# Design review: a minibinder for a Methylophilus adenylyltransferase

The target is the probable nicotinate-nucleotide adenylyltransferase from Methylophilus.

Target sequence: MEVIGIFGGTFNPIHKGHLVLAETVLDTLHCTQIRVIPAAVPPHKETPAVTAQHRAEMVKLAIQDQPKLVLDTCELDRQGPSYTIETLHLLRTRFPDQALCLIMGQDSYAKLPTWHRWLELLNYCHLLVVHRADKEKTLTLHPQHEGKLVDIATAPQAFAAQANGLISFLTQAPPDISSTRIREQLSQNGEMTITDIPPRVWQYIKENRLYQKT

Starting minibinder: MDKMLRTILSIMMENYEEELAEAKTKEEKREVHEHYLDVLEELVEWYRKNYGIDEDLEKFYEDFKKEFEQ

Structure prediction before any mutation:
Amino acid sequence: MEVIGIFGGTFNPIHKGHLVLAETVLDTLHCTQIRVIPAAVPPHKETPAVTAQHRAEMVKLAIQDQPKLVLDTCELDRQGPSYTIETLHLLRTRFPDQALCLIMGQDSYAKLPTWHRWLELLNYCHLLVVHRADKEKTLTLHPQHEGKLVDIATAPQAFAAQANGLISFLTQAPPDISSTRIREQLSQNGEMTITDIPPRVWQYIKENRLYQKT
Amino acid sequence: MDKMLRTILSIMMENYEEELAEAKTKEEKREVHEHYLDVLEELVEWYRKNYGIDEDLEKFYEDFKKEFEQ
């Protein structure tokens, strides 16, 4: 069956590291598409000058040359708290006959028990947990995921063989790029060349004066 | 309480305490507590369905819930 990737994040801003990861997943899982889903951010953790609409526009600009990457604003369009389980339910209704694969980092996977209805995630999708090869953190499988782990390197068709219920770890040596570091560089009034951000996203940031110190 | 439950509760409570310490107002602290109350309730319901009643888990949930109601 078709495999549809689900790539959530704050994307504040989206950067080349996100795009490298997305391309790796497209190639590894043979996804027909990846839904790039900007997260709603709680007001007390948000920088007021960079709205959800700005983050969505930057995602749109970053992915426009890759037709398999699709902006999906469903988490921004919902009222009230936005939970991943609700996104998965919506996407399963939209894609009833496809495999869905939720892409997350190892830090998010470690905190998965803090997510609303996290024990139900595998009822809607597979999990692809991205592990950074340059970190010493142990990537520990949660006990209730015992027996659901597969090695995509030796079984690349496993996620396509069923709609949900499997987990795989993807080891990656990603570029050393983070949105936090980018925001720090921009707040220091850098007219510096920002090579870690796609050119269209960088132009959008400049035109809208985003991430500048007030 | 079995190892699975202790592991999950440890993760939940460590993150609860971190988020509570980051909260700056009474309203933010209430929101953090309400989130973890919901998540803990979901764990209790899931455990009952799959394994039955664990008395230590039930007491932990009731104690956590009372903290919020006061």

Every structure and outcome described here is computed, and none comes from a measurement.

## M4R/M12I

Both mutations lie in binder helix 1, where M4 rests against target Q144 and M12 against target P113. Predicted binding is improved, and this mutant becomes the current lead. R4 finds no stable partner, while I12 stays on P113. Binder I8 also reaches P113 and binder W46 picks up Q144, although target H116 loses its hydrogen bond with binder H35 and its contact with binder D38. Fuller nonpolar cover of the proline may explain the gain, but neither mutation is tested alone.

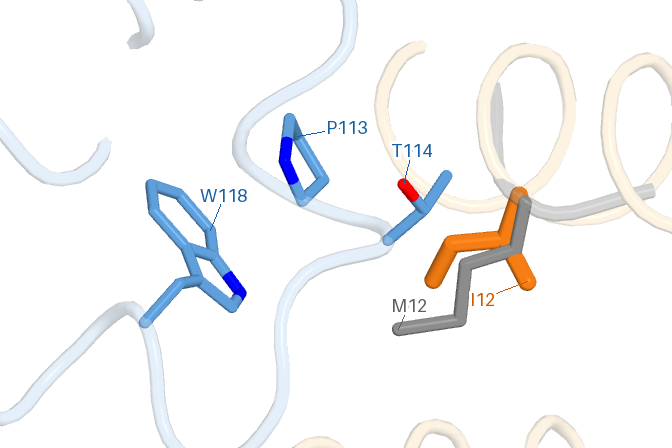
M12I near target P113, T114 and W118, with the old side chain gray, the new one orange and target residues blue. Only one of the repeated predictions is pictured each time, with dashes for its possible hydrogen bonds; the text counts only contacts that most of the models share.

## I8F/W46T

Binder I8 touches target P113 and Q144, and W46, in binder helix 2, touches target L119 and Q144. The predicted effect is strongly negative. The mutant cannot be placed reliably on the target. Phenylalanine may crowd the site, threonine may be too short to reach L119, or both.

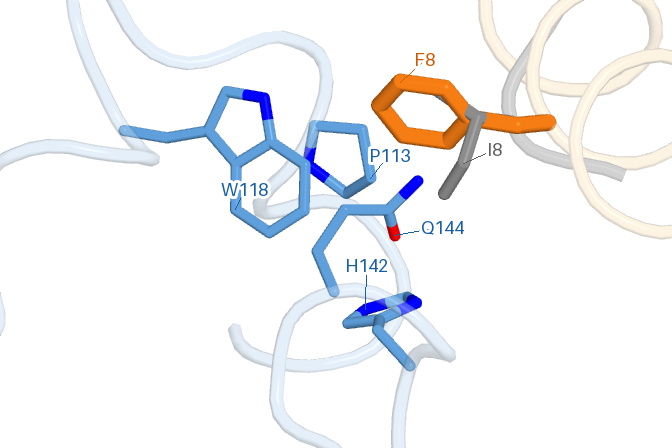
I8F overlaid on the earlier pose, with target P113, W118, H142 and Q144.

## I12M/D63E

Binder I12 lies against target P113, while D63, in binder helix 3, has no regular target contact. Predicted binding is essentially unchanged, so the current lead stays. M12 only grazes target P113 and T114, and E63 remains uninvolved. Position 12 appears to accept either hydrophobic side chain.

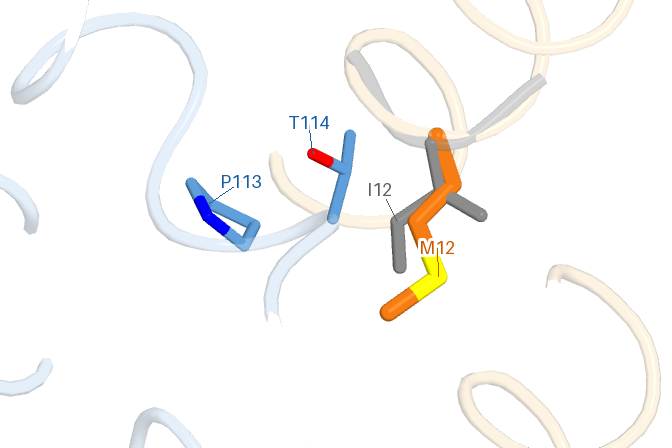
I12M beside target P113 and T114.

## I8L/E28D

Binder I8 contacts target P113 and Q144, and E28, in binder helix 2, brushes target H44. The predicted effect is about neutral, and neither mutation is kept. L8 and D28 reproduce the old contacts, probably because one preserves size and nonpolar character and the other preserves charge.

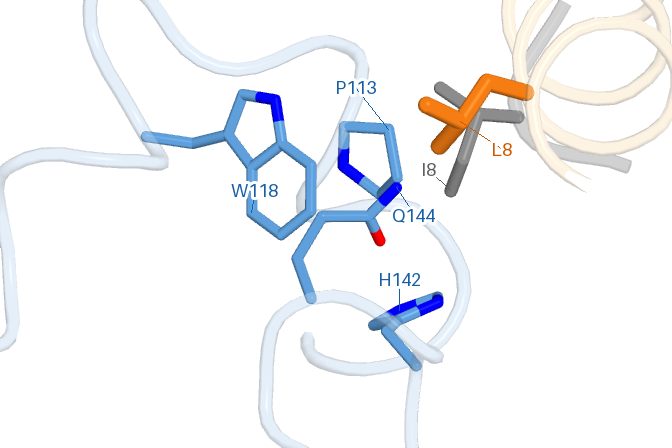
I8L among target P113, W118, H142 and Q144.

## S10N/W46Y

S10, in binder helix 1, makes no lasting target contact, whereas binder W46 spans target L119 and Q144. Predicted binding is improved, and both mutations enter the current lead. Y46 keeps L119 and releases Q144, while N10 stays out of the interface. Binder H35 regains its hydrogen bond to target H116, and binder D38 meets that histidine again. The smaller aromatic ring may let helix 2 settle more closely, though a contribution from N10 cannot be excluded.

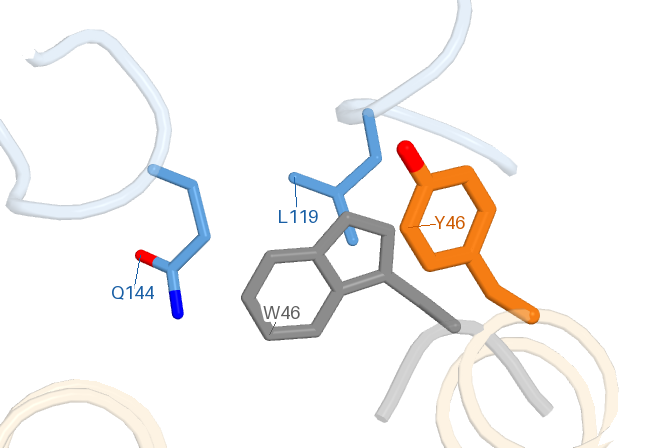
W46Y with target L119 and Q144.

## T7W/Y36R

T7, in binder helix 1, has no consistent partner, and Y36, in binder helix 2, leans on target T114. Predicted binding is sharply reduced, and the mutant is dropped. No dependable model of the complex emerges. Tryptophan may be too bulky at the interface edge, or arginine may put a charge where aromatic packing is needed.

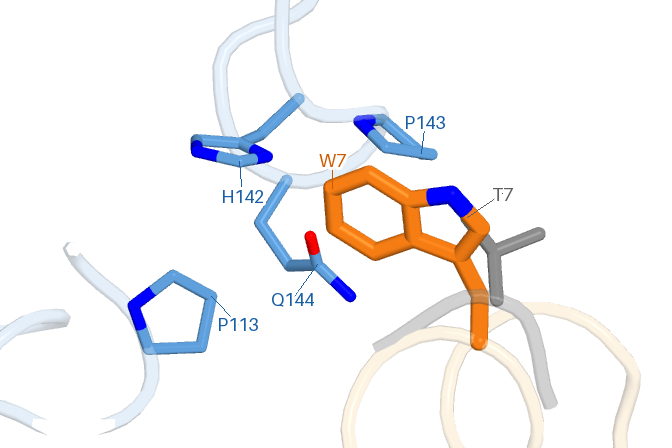
T7W near target P113, H142, P143 and Q144.

## I12Q/Y46W

In the current lead, I12 covers target P113 and Y46 covers target L119. The predicted effect is negative, so both residues stay as they are. The mutant shifts on the target: its Q12 hydrogen-bonds to the backbone of target A110, and its W46 meets target P143 and Q144. Binder I8 leaves target P113, W118 and Q144 for T140 and P143, with binder T7 also reaching T140. The new hydrogen bond seems a poor trade for the nonpolar packing around P113.

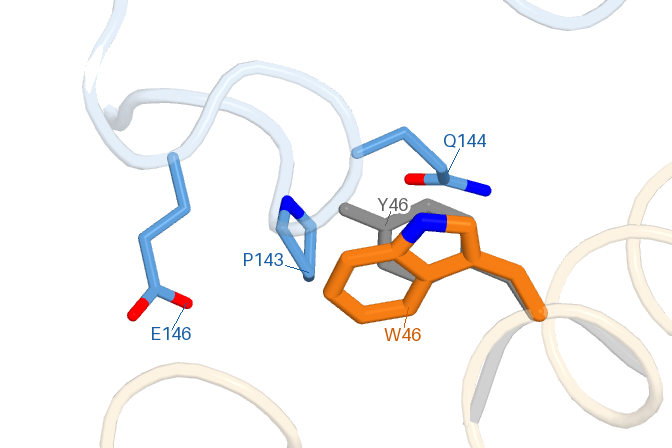
Y46W with target P143, Q144 and E146, the old binder superimposed on the new pose.

## T7G/E42L

Binder T7 has no stable target contact. E42, in binder helix 2, lies against target H116 and R117, hydrogen-bonding to the histidine and to the arginine's backbone. Predicted binding is greatly reduced, and the current lead stands. L42 touches target R117 and L119, but its side chain cannot form hydrogen bonds. H116 also loses its bond with binder H35 and its contact with binder D38. The broken polar network is a likely cause, though glycine may also loosen helix 1.

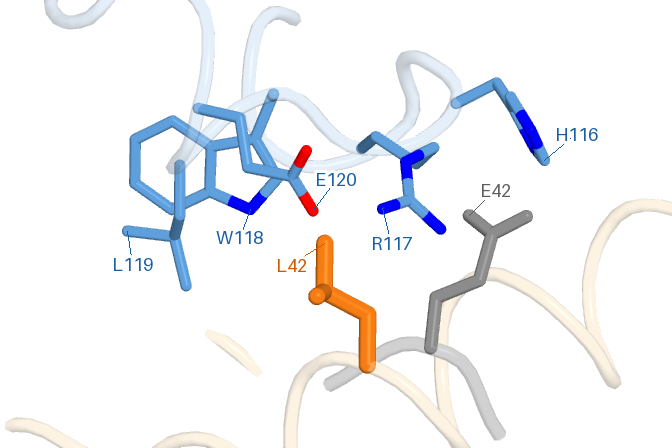
E42L alongside target H116, R117, W118, L119 and E120.

## E31K/Y47L

Both sites are in binder helix 2, where E31 skims target H44 and Y47 hydrogen-bonds to target Q144. The predicted effect is strongly negative, and the pair is discarded. Neither new residue holds a target contact. Binder I8 loses target H142, and binder H35 disengages from target H116. Removing the tyrosine's hydrogen bond may unsettle the helix, but the charge reversal could matter too.

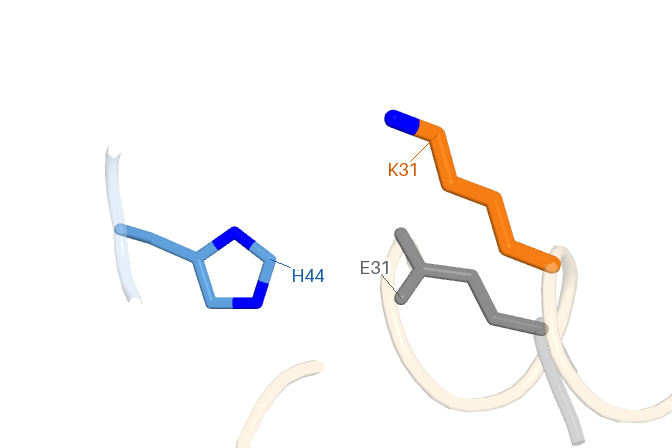
E31K next to target H44.

## I12M/E42K

Binder I12 sits on target P113, and binder E42 hydrogen-bonds to target H116 and the R117 backbone. Predicted binding is much reduced, leaving the current lead in place. The mutant's position on the target is uncertain. Since I12M is tolerated alongside D63E, suspicion falls on E42K: lysine cannot accept hydrogen bonds as glutamate does, and it brings positive charge close to R117.

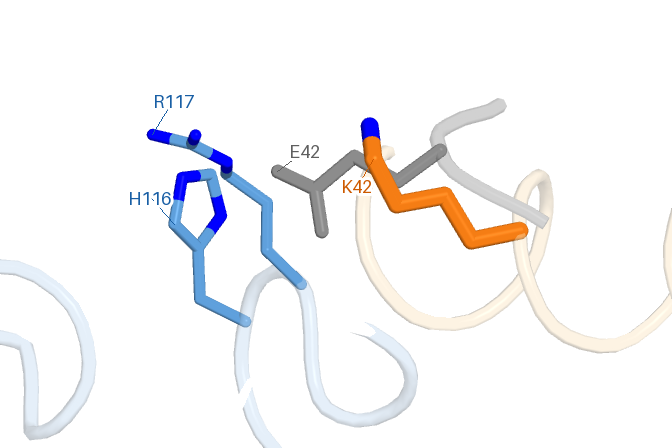
E42K with target H116 and R117.

## N15W/V39Y

N15, in binder helix 1, touches target K111 and T114, and V39, in binder helix 2, also touches T114. The predicted effect is large and negative, and neither mutation is retained. There is no trustworthy pose to inspect. Two large aromatics plausibly overfill the space around T114, although either might be enough.

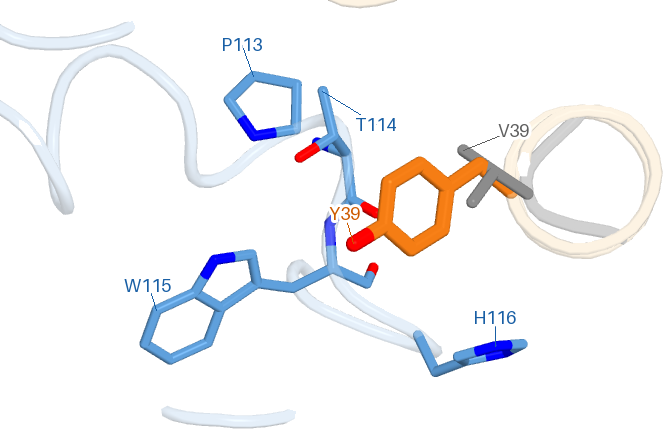
V39Y overlaid on the earlier pose, with target P113, T114, W115 and H116.

## R4A/I11E

In helix 1 of the current lead, R4 now contacts target P143, and I11 contacts target P113. Predicted binding is severely reduced, and the mutant is set aside. Its binding mode is unresolved. A carboxylate is a poor partner for a nonpolar proline ring, which makes I11E a plausible cause, though it is not separated from R4A.

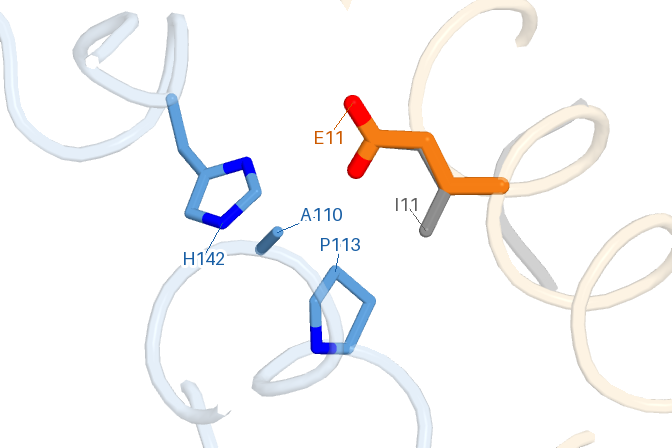
I11E near target A110, P113 and H142.

## R4G/I53P

Binder R4 rests on target P143, while I53, in a binder loop, has no persistent target contact. The predicted effect is positive, and this mutant becomes the current lead. G4 only brushes target P143 and Q144, and P53 stays clear of the target. The contacts do not explain the gain. Proline may stiffen the loop, and a long side chain at position 4 appears dispensable.

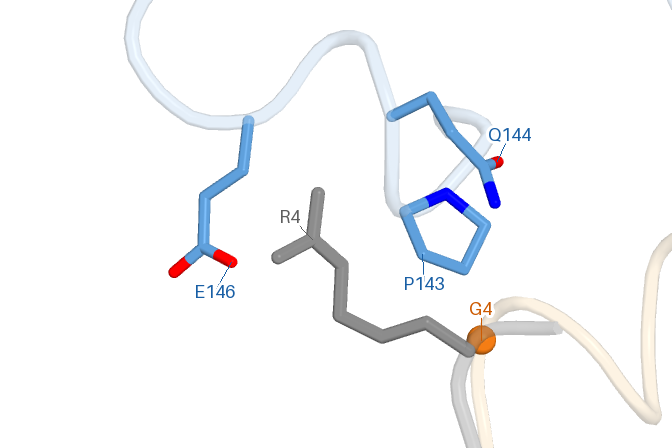
R4G beside target P143, Q144 and E146.

## E42A/L43F

Binder E42 engages target H116 and R117, and its helix neighbor L43 lightly touches target L119. Predicted binding is greatly reduced, so the current lead is kept. Neither A42 nor F43 maintains a target contact, and binder H35 loses H116. Binder D38 gains a hydrogen bond to H116 and binder E28 settles against target H44, apparently without compensating. Leucine, lysine and alanine at position 42 all accompany large losses, which points to the glutamate even though each comes with a second mutation.

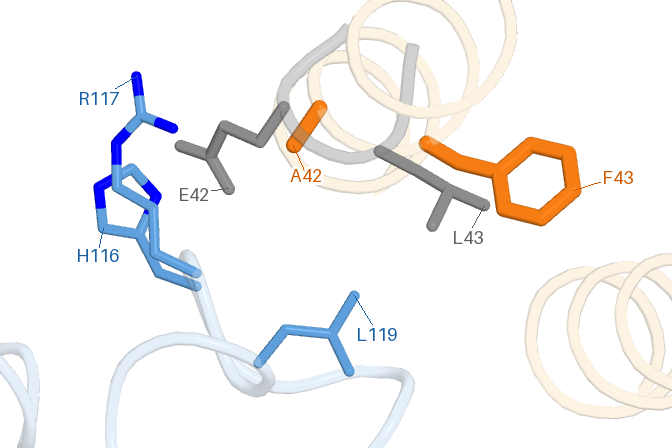
E42A/L43F with target H116, R117 and L119.

## Y46W/K66F

Binder Y46 lies on target L119, and K66, in binder helix 3, has no regular partner on the target. The predicted effect is strongly negative, and the mutations are not carried forward. W46 touches target L119 and Q144, while F66 stays outside the interface. Target H116 loses its hydrogen bond with binder H35 and its contact with binder D38. This reverses the changes seen with S10N/W46Y, suggesting that the larger ring disturbs helix 2.

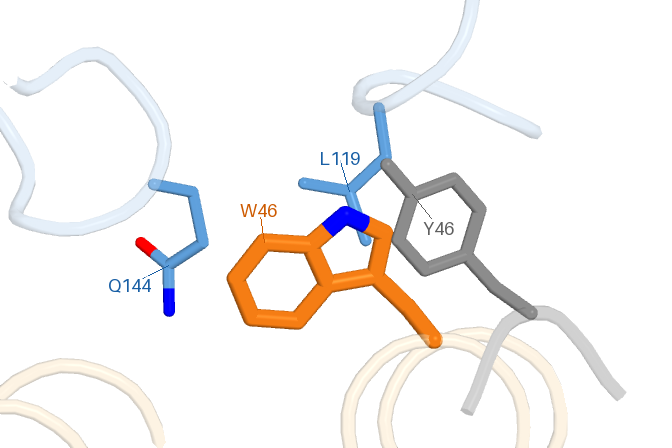
Y46W against target L119 and Q144.

## R6K/Y46W

R6, in binder helix 1, makes no sustained target contact, and binder Y46 contacts target L119. Again predicted binding is sharply reduced, and the current lead stays. K6 remains uninvolved and W46 spans target L119 and Q144. Binder I8 gains target P143, but binder H35 and D38 both lose target H116. Because R6K is conservative, this is the clearest sign that tyrosine suits position 46 better than tryptophan.

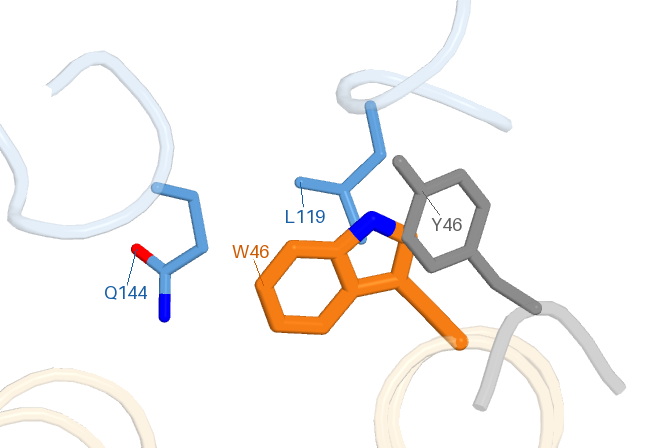
Y46W shown with target L119 and Q144.

## I12V/H35T

Binder I12 contacts target P113. Binder H35 lies against target H116 and hydrogen-bonds to both it and the target T114 backbone. The predicted effect is strongly negative, and the mutant is not kept. V12 still reaches P113, but T35 makes no stable contact, and binder D38 and E42 no longer pack against H116. Threonine is probably too short to bridge the histidine's two partners.

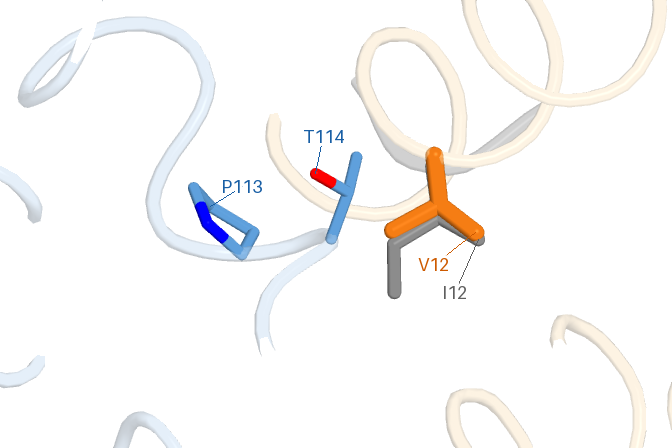
I12V beside target P113 and T114.

## M4G/S10N/M12I/W46Y/I53P

The best design overall accumulates M4R/M12I, S10N/W46Y and R4G/I53P. Its predicted binding is greatly improved over the start, and its interface is modelled with confidence.

Final minibinder: MDKGLRTILNIIMENYEEELAEAKTKEEKREVHEHYLDVLEELVEYYRKNYGPDEDLEKFYEDFKKEFEQ

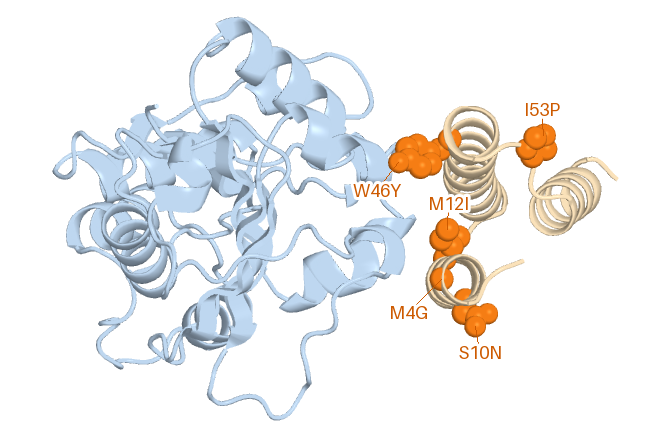
The final complex, with the target pale blue, the binder pale orange and side chains that differ from the start as orange spheres.

## What the predictions favor

On binder helix 1, the predictions favor medium-sized nonpolar side chains at positions 8, 11 and 12 around target P113, with I8 also reaching target W118, H142 and Q144. Isoleucine serves at all three, and leucine at 8 or methionine at 12 appears tolerated. Binder N15, Y36 and V39 surround target T114.

On binder helix 2, they favor a polar network around target H116. Binder H35 and E42 each hydrogen-bond to that histidine and to nearby target backbone, with binder D38 packed alongside. Tyrosine is preferred at binder position 46, against target L119, and binder Y47 may be worth preserving for its bond to target Q144.

Since the mutations come in pairs, individual blame remains an inference. Within that limit, the predictions argue against replacing binder H35 or E42, adding bulky aromatics at 7, 8, 15 or 39, placing polar or charged residues at 11 or 12, and using arginine at 36 or tryptophan or threonine at 46.